Substitutions in a minibinder against a MarR family regulator

The target is a MarR family transcriptional regulator from Mycobacteriales.

Target sequence: MEQATEPIPAGERLADIVVAVSRLNRLAGVIGGVDLPHAVMRALGTLDEYGALRISEFARIDRCSQPSATALIARLTEAGLATRTKDPGDSRAVVVTLTPAGRARLAAARENLGNSLAARLSDFDPVALTRLSADLDDLIGALKKHS

Starting binder sequence: SNNFTPREMVNLIKVLIWEYKEALKAGKSKKAEEIKEEIKELLSLLDRAVKLDKAPDVDEEEYKKIQKEVKEKLSQ

A model of the two together, with the target as the first chain:
Amino acid sequence: MEQATEPIPAGERLADIVVAVSRLNRLAGVIGGVDLPHAVMRALGTLDEYGALRISEFARIDRCSQPSATALIARLTEAGLATRTKDPGDSRAVVVTLTPAGRARLAAARENLGNSLAARLSDFDPVALTRLSADLDDLIGALKKHS
Amino acid sequence: SNNFTPREMVNLIKVLIWEYKEALKAGKSKKAEEIKEEIKELLSLLDRAVKLDKAPDVDEEEYKKIQKEVKEKLSQ
């Protein structure tokens, strides 16, 4: 439970955390339980986290080419999960947002993933899960404030 | 014209297969057929890139897997 009280290189600890999260994400993908392609799940998550985004901003955050971002957004729009609107503050700009259906589909996919993972962790301490989730949220929040 | 890298073609084909299945579930046969043709066009471009050794970011196992998935999912 308790963290180390001695100085530990913060950079090394942060790198270890990122590696562990990456491994967890890959394992979650193998375990499955989500009826969406990885690219779709990631895109819905990006739009949920950042809100309205221009396609160029989406491409930068998702680290894909603008043609790829455009194609993916077009598919989400066709599926009713996202929509393009003009930016009220700049009528020359188009932004992408989740629709209510997009938010609902993301929530359902996250719930299915969580249920699939929980089925494999019946012996894992639920208090530890709560603490881990809160600490990761705090870390992410701290990193966003310094950007 | 096609601006996709071979890696992006693989990713888009997977998304289009998902859309194809969704269209079939919704009873949108005309839409599903349009998506099927788009999948075939992208796979043809990917096949050409692989044949010309211009797809270093897509290994042979992944290429074979996507070919099989397209064949199976589009009711070959």

All structures and binding effects described here are computed, and none has been measured.

The first mutant of the binder is F4Y/E8R. F4 rests against the target's P67 and A71, while E8 hydrogen-bonds to the target's S65 and touches S68. The pair is predicted to diminish binding greatly, leaving no reliable bound arrangement. A long cation may be a poor replacement for a hydrogen-bond acceptor beside serine, though the tyrosine hydroxyl could also contribute.

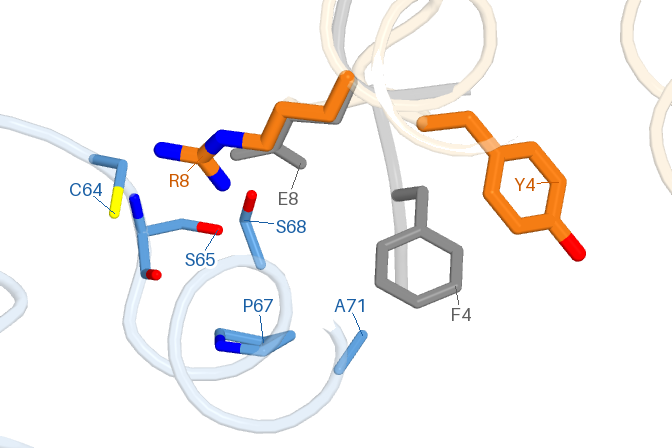
F4Y/E8R overlaid on the earlier pose near target C64, S65, P67, S68 and A71, with old side chains gray, new ones orange and target residues blue. Only one of the repeated predictions is pictured each time, with dashes for its possible hydrogen bonds; a bond that most other predictions lack is treated as absent in the text.

V15Y/L16A alters neighbors in helix 1. V15 sits against the target's V40, L72 and R75, and L16 also touches R75. Binding is predicted to diminish sharply, and the binder finds no dependable position. Tyrosine may crowd the valine's site, while alanine offers less nonpolar surface.

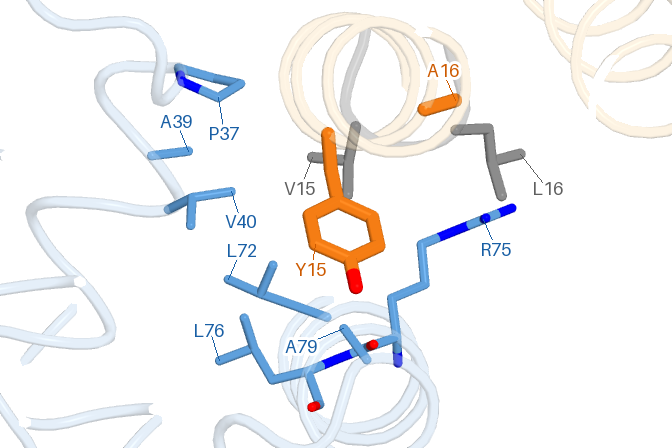
V15Y/L16A beside target P37, A39, V40, L72, R75, L76 and A79.

V15L/L16F enlarges both residues facing the same target patch while keeping them hydrophobic. This too is predicted to diminish binding greatly, with no trustworthy complex. Shape probably matters here as well as hydrophobicity.

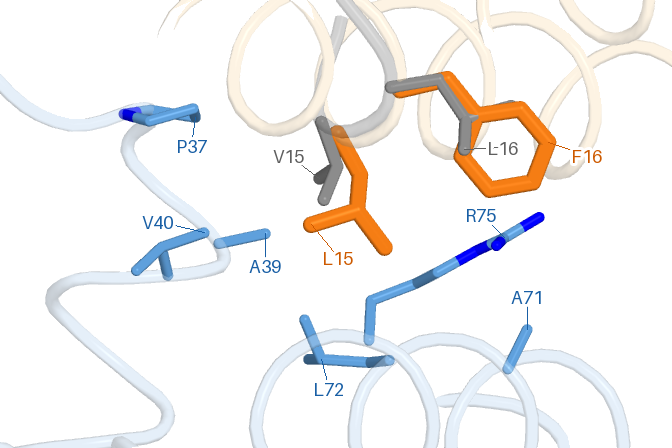
V15L/L16F beside target P37, A39, V40, A71, L72 and R75.

In W18V/K31H, the original tryptophan covers the target's L36, P37, V40, A79 and L81. K31, in helix 2, pairs with the target's E78 but lies near the like-charged R75. The mutant is predicted to diminish binding severely, and its placement becomes uncertain. Valine probably cannot cover so broad a nonpolar patch, and histidine is a poor substitute in a salt bridge.

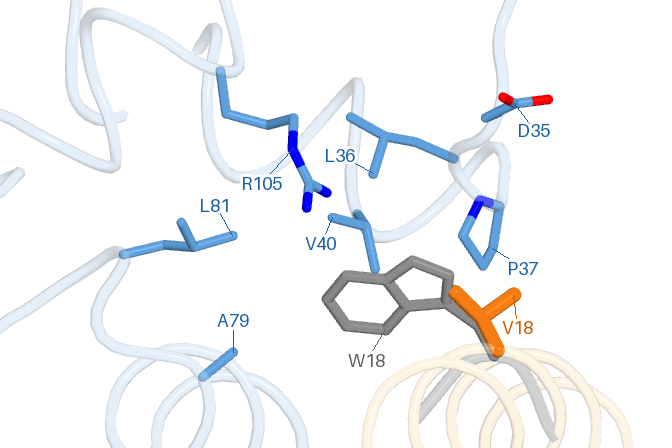
W18V overlaid on the earlier pose near target D35, L36, P37, V40, A79, L81 and R105.

E8K/L16V/E19D changes the partner of the target's S65 and two residues lying against its R75, of which E19 also forms a salt bridge. Together they are predicted to diminish binding greatly, giving no convincing complex. Charge reversal at position 8 or shorter reach toward R75 could be responsible.

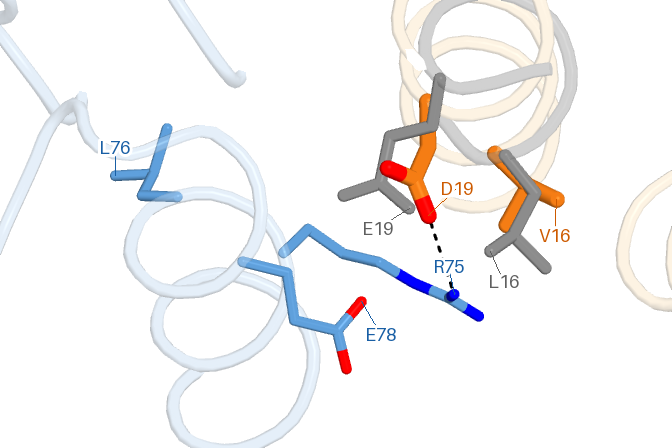
E19D and L16V beside target R75, L76 and E78.

L12M/Q67N replaces a helix 1 leucine touching the target's A71 and a helix 3 glutamine with no lasting target contact. The pair is predicted to boost binding and becomes the running best. M12 reaches the target's L72 as well as A71, while N67 stays off the interface. Methionine's flexible reach is a plausible cause, although it is not tested alone.

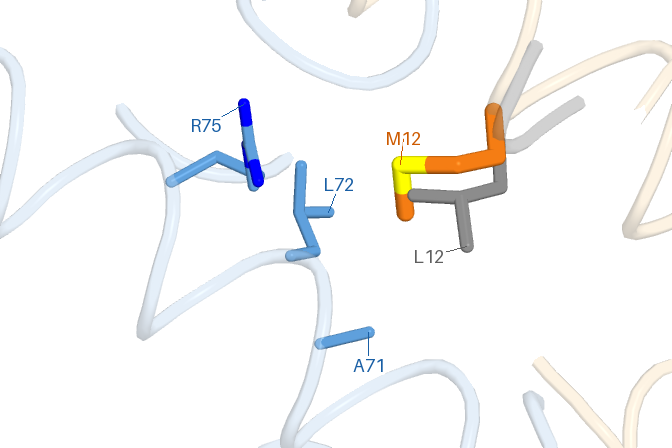
L12M beside target A71, L72 and R75.

M12H/E22D replaces that methionine, on the target's A71 and L72, along with a helix 1 glutamate that pairs with the target's R105 near the acidic D35. Predicted binding is essentially unchanged, so the running best stands. H12 keeps methionine's contacts and adds hydrogen bonds to the side chain and backbone of target S68, whereas D22 disengages. Gain and loss may cancel.

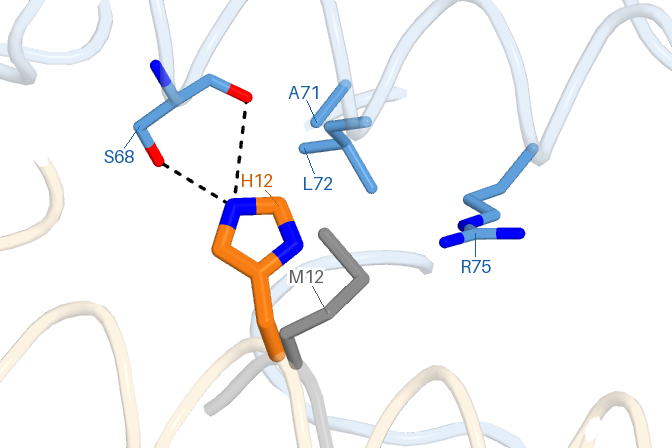
M12H beside target S68, A71, L72 and R75.

M12L/K21E restores leucine where methionine meets the target's A71 and L72, and reverses the charge of a helix 1 lysine with no persistent contact. A large drop in binding is predicted, with no reliable docking. Because the starting design docks with leucine, its return alone seems insufficient, and K21E may contribute.

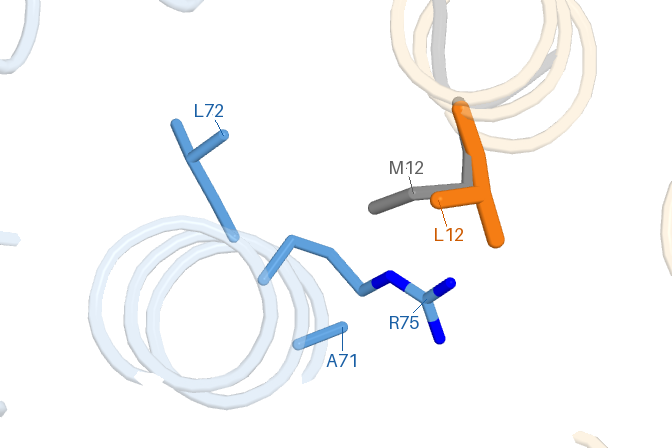
M12L overlaid on the earlier pose near target A71, L72 and R75.

K14E/Y63L changes a helix 1 lysine that grazes the target's P37 and a helix 3 tyrosine off the interface. This mutant is predicted to boost binding and is carried forward as the running best. E14 still only grazes P37 and L63 gains no partner, so contacts do not explain the improvement.

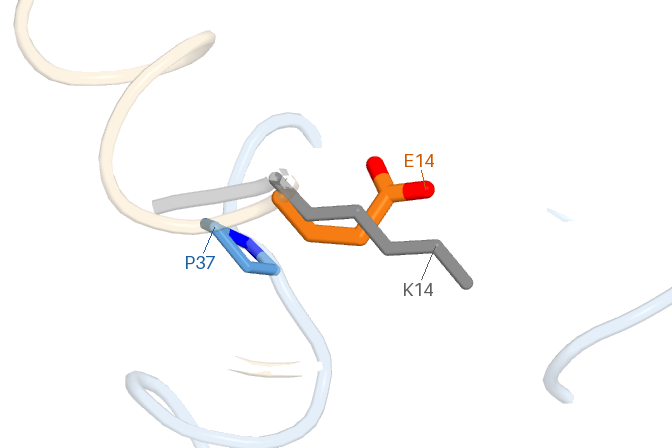
K14E beside target P37.

F4M/V15I replaces the loop phenylalanine, now on the target's P67, S68 and A71, and the valine on its V40, L72 and R75. The substitutions are predicted to diminish binding greatly. I15 keeps its neighbors and adds target P37, but M4 loses hold of the target. Losing the flat ring against proline is a likely cost, though extra bulk at position 15 may also hurt.

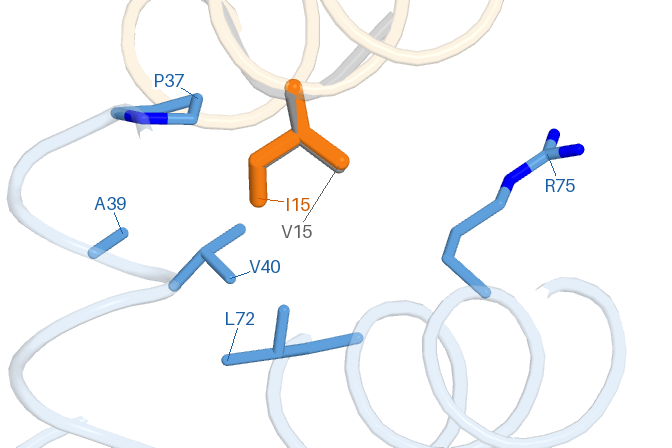
V15I beside target P37, A39, V40, L72 and R75.

In E8D/E38Q/K54R, the original E8 hydrogen-bonds to both the side chain and backbone of target S65. In helix 2, E38 forms a salt bridge with target R75, and K54 has no regular partner. The combination is predicted to diminish binding. Q38 hydrogen-bonds to R75, M12 gains contact with it, and R54 stays free. D8 loses the backbone bond, suggesting that aspartate is too short.

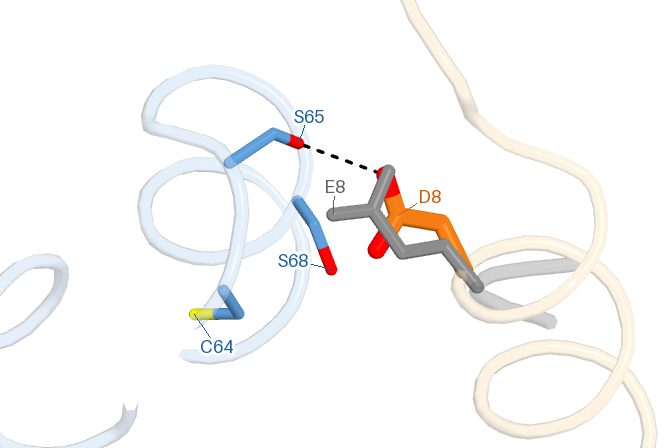
E8D beside target C64, S65 and S68.

E38Q/S44P/K54E again replaces the acidic partner of target R75, along with two helix 2 residues off the interface. It is predicted to boost binding and becomes the running best. Q38 only brushes R75, V15 loses contact with it, and P44 and E54 touch nothing consistently. However, binder S1 and N3 gain backbone hydrogen bonds to target Q66 and S65, respectively, and E8 settles against S65. A small shift in seating may explain the gain, which cannot be assigned to one substitution.

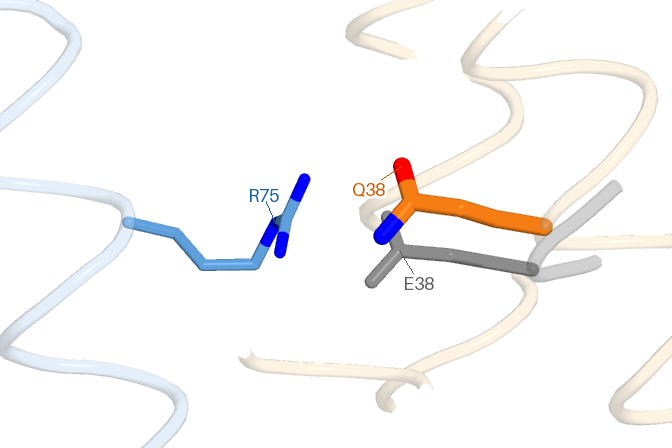
E38Q beside target R75.

K36E/L43K alters two helix 2 residues without lasting target contacts. Binding is predicted to diminish greatly. Neither new residue engages the target. V15 regains target R75, but N11 leaves target A39 and M12 leaves A71 and L72. Charging a hydrophobic position may disturb the helix packing that supports the binding face.

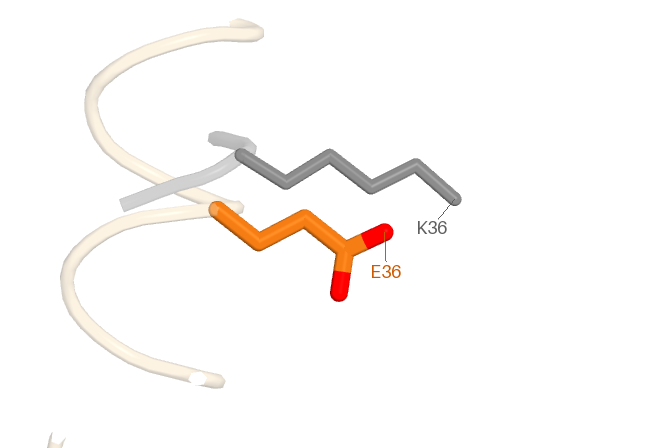
The K36E substitution, with no target residue close enough to show.

N3Y/D57E/K64R replaces the loop residue whose backbone bonds to target S65, plus noncontacting residues in a later loop and helix 3. The mutant is predicted to diminish binding sharply. Y3 scarcely reaches S65, while E57 and R64 remain unengaged. S1 loses its bond to target Q66, F4 leaves A71, and E8 fits less closely against S65, suggesting that tyrosine displaces the binder's N-terminus.

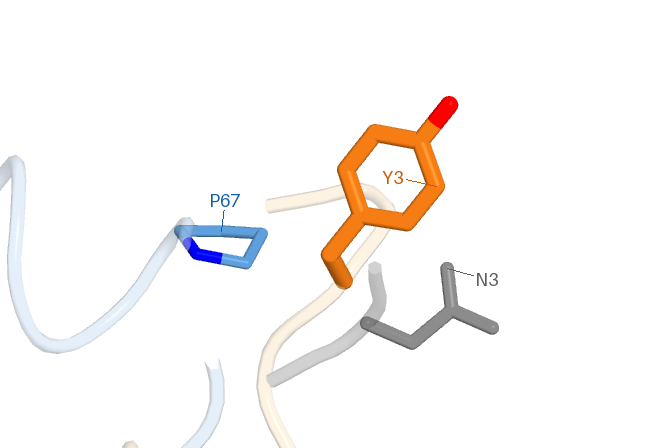
N3Y beside target P67.

E8T/W18Q changes the glutamate on the target's S65 and S68 and the tryptophan on its L36, P37, V40 and L81. These are predicted to diminish binding severely, leaving no credible pose. Threonine probably lacks the reach, and glutamine the nonpolar area, of the originals.

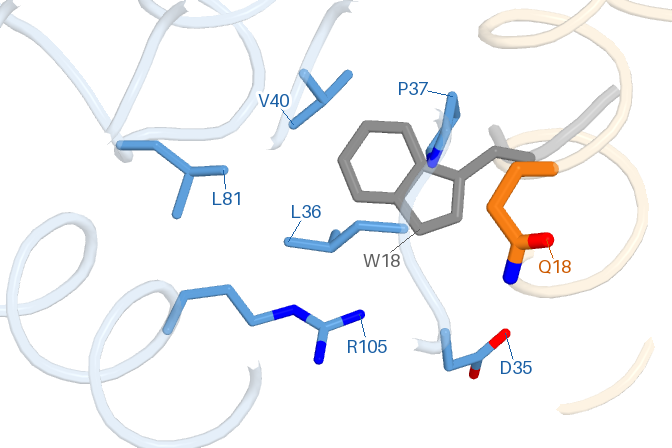
W18Q overlaid on the earlier pose near target D35, L36, P37, V40, L81 and R105.

E22Q/Q38N neutralizes the partner of target R105 and shortens the residue brushing target R75. Predicted binding diminishes greatly. Both new residues disengage, and although V15 regains R75, the S1 and N3 hydrogen bonds and F4's contact with target A71 disappear. D22 also lost the salt bridge without a net penalty, so a wider shift may matter more.

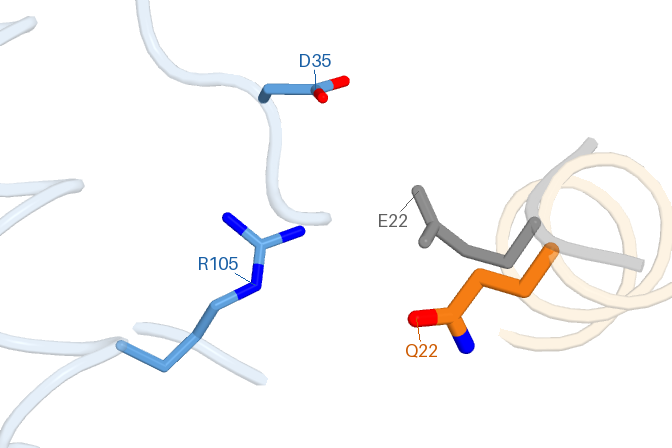
E22Q beside target D35 and R105.

M12L/K21E returns on the present running best, where M12 touches the target's A71, L72 and R75 and K21 still has no partner. It is predicted to diminish binding, though less drastically than before. L12 keeps only A71, E21 stays unengaged, and V15 regains R75. E22 moves away from target D35, but binder K25 loses its salt bridge to D35 and binder L74 its backbone bond to R75. Leucine's shorter reach and the added negative charge may both contribute.

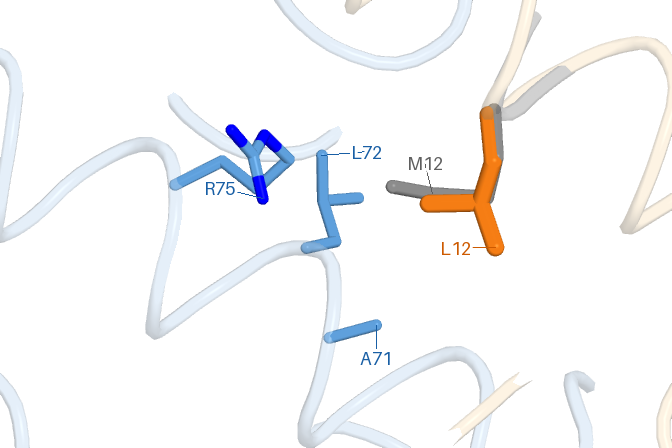
M12L beside target A71, L72 and R75.

The best design overall carries L12M/K14E/E38Q/S44P/K54E/Y63L/Q67N. It is predicted to bind far better than the starting design, with a confidently modelled interface.

Final binder sequence: SNNFTPREMVNMIEVLIWEYKEALKAGKSKKAEEIKEQIKELLPLLDRAVKLDEAPDVDEEELKKINKEVKEKLSQ

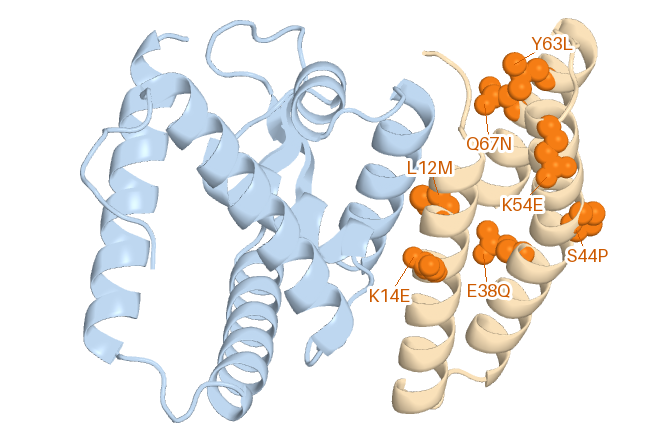
The final complex, with the target pale blue, the binder pale orange and side chains that differ from the start as orange spheres.

Because substitutions come in groups, single-position preferences remain inferences. The predictions favor an interface carried by helix 1: a large aromatic W18 on the target's L36, P37, V40 and L81, a compact V15 on its V40, and a flexible M12 across its A71, L72 and R75, with histidine a possible alternative. They also favor F4 against target P67 and a full-length E8 bonding to target S65, beside an undisturbed N-terminal backbone. Binder E19, E22 and K25 complement target R75, R105 and D35, respectively, while the salt bridge from position 38 appears dispensable. The changes to avoid, on these predictions, are shortening E8 or reversing its charge, enlarging V15, removing the ring at position 4 or 18, adding bulk at position 3, and charging supporting hydrophobic residues such as L43.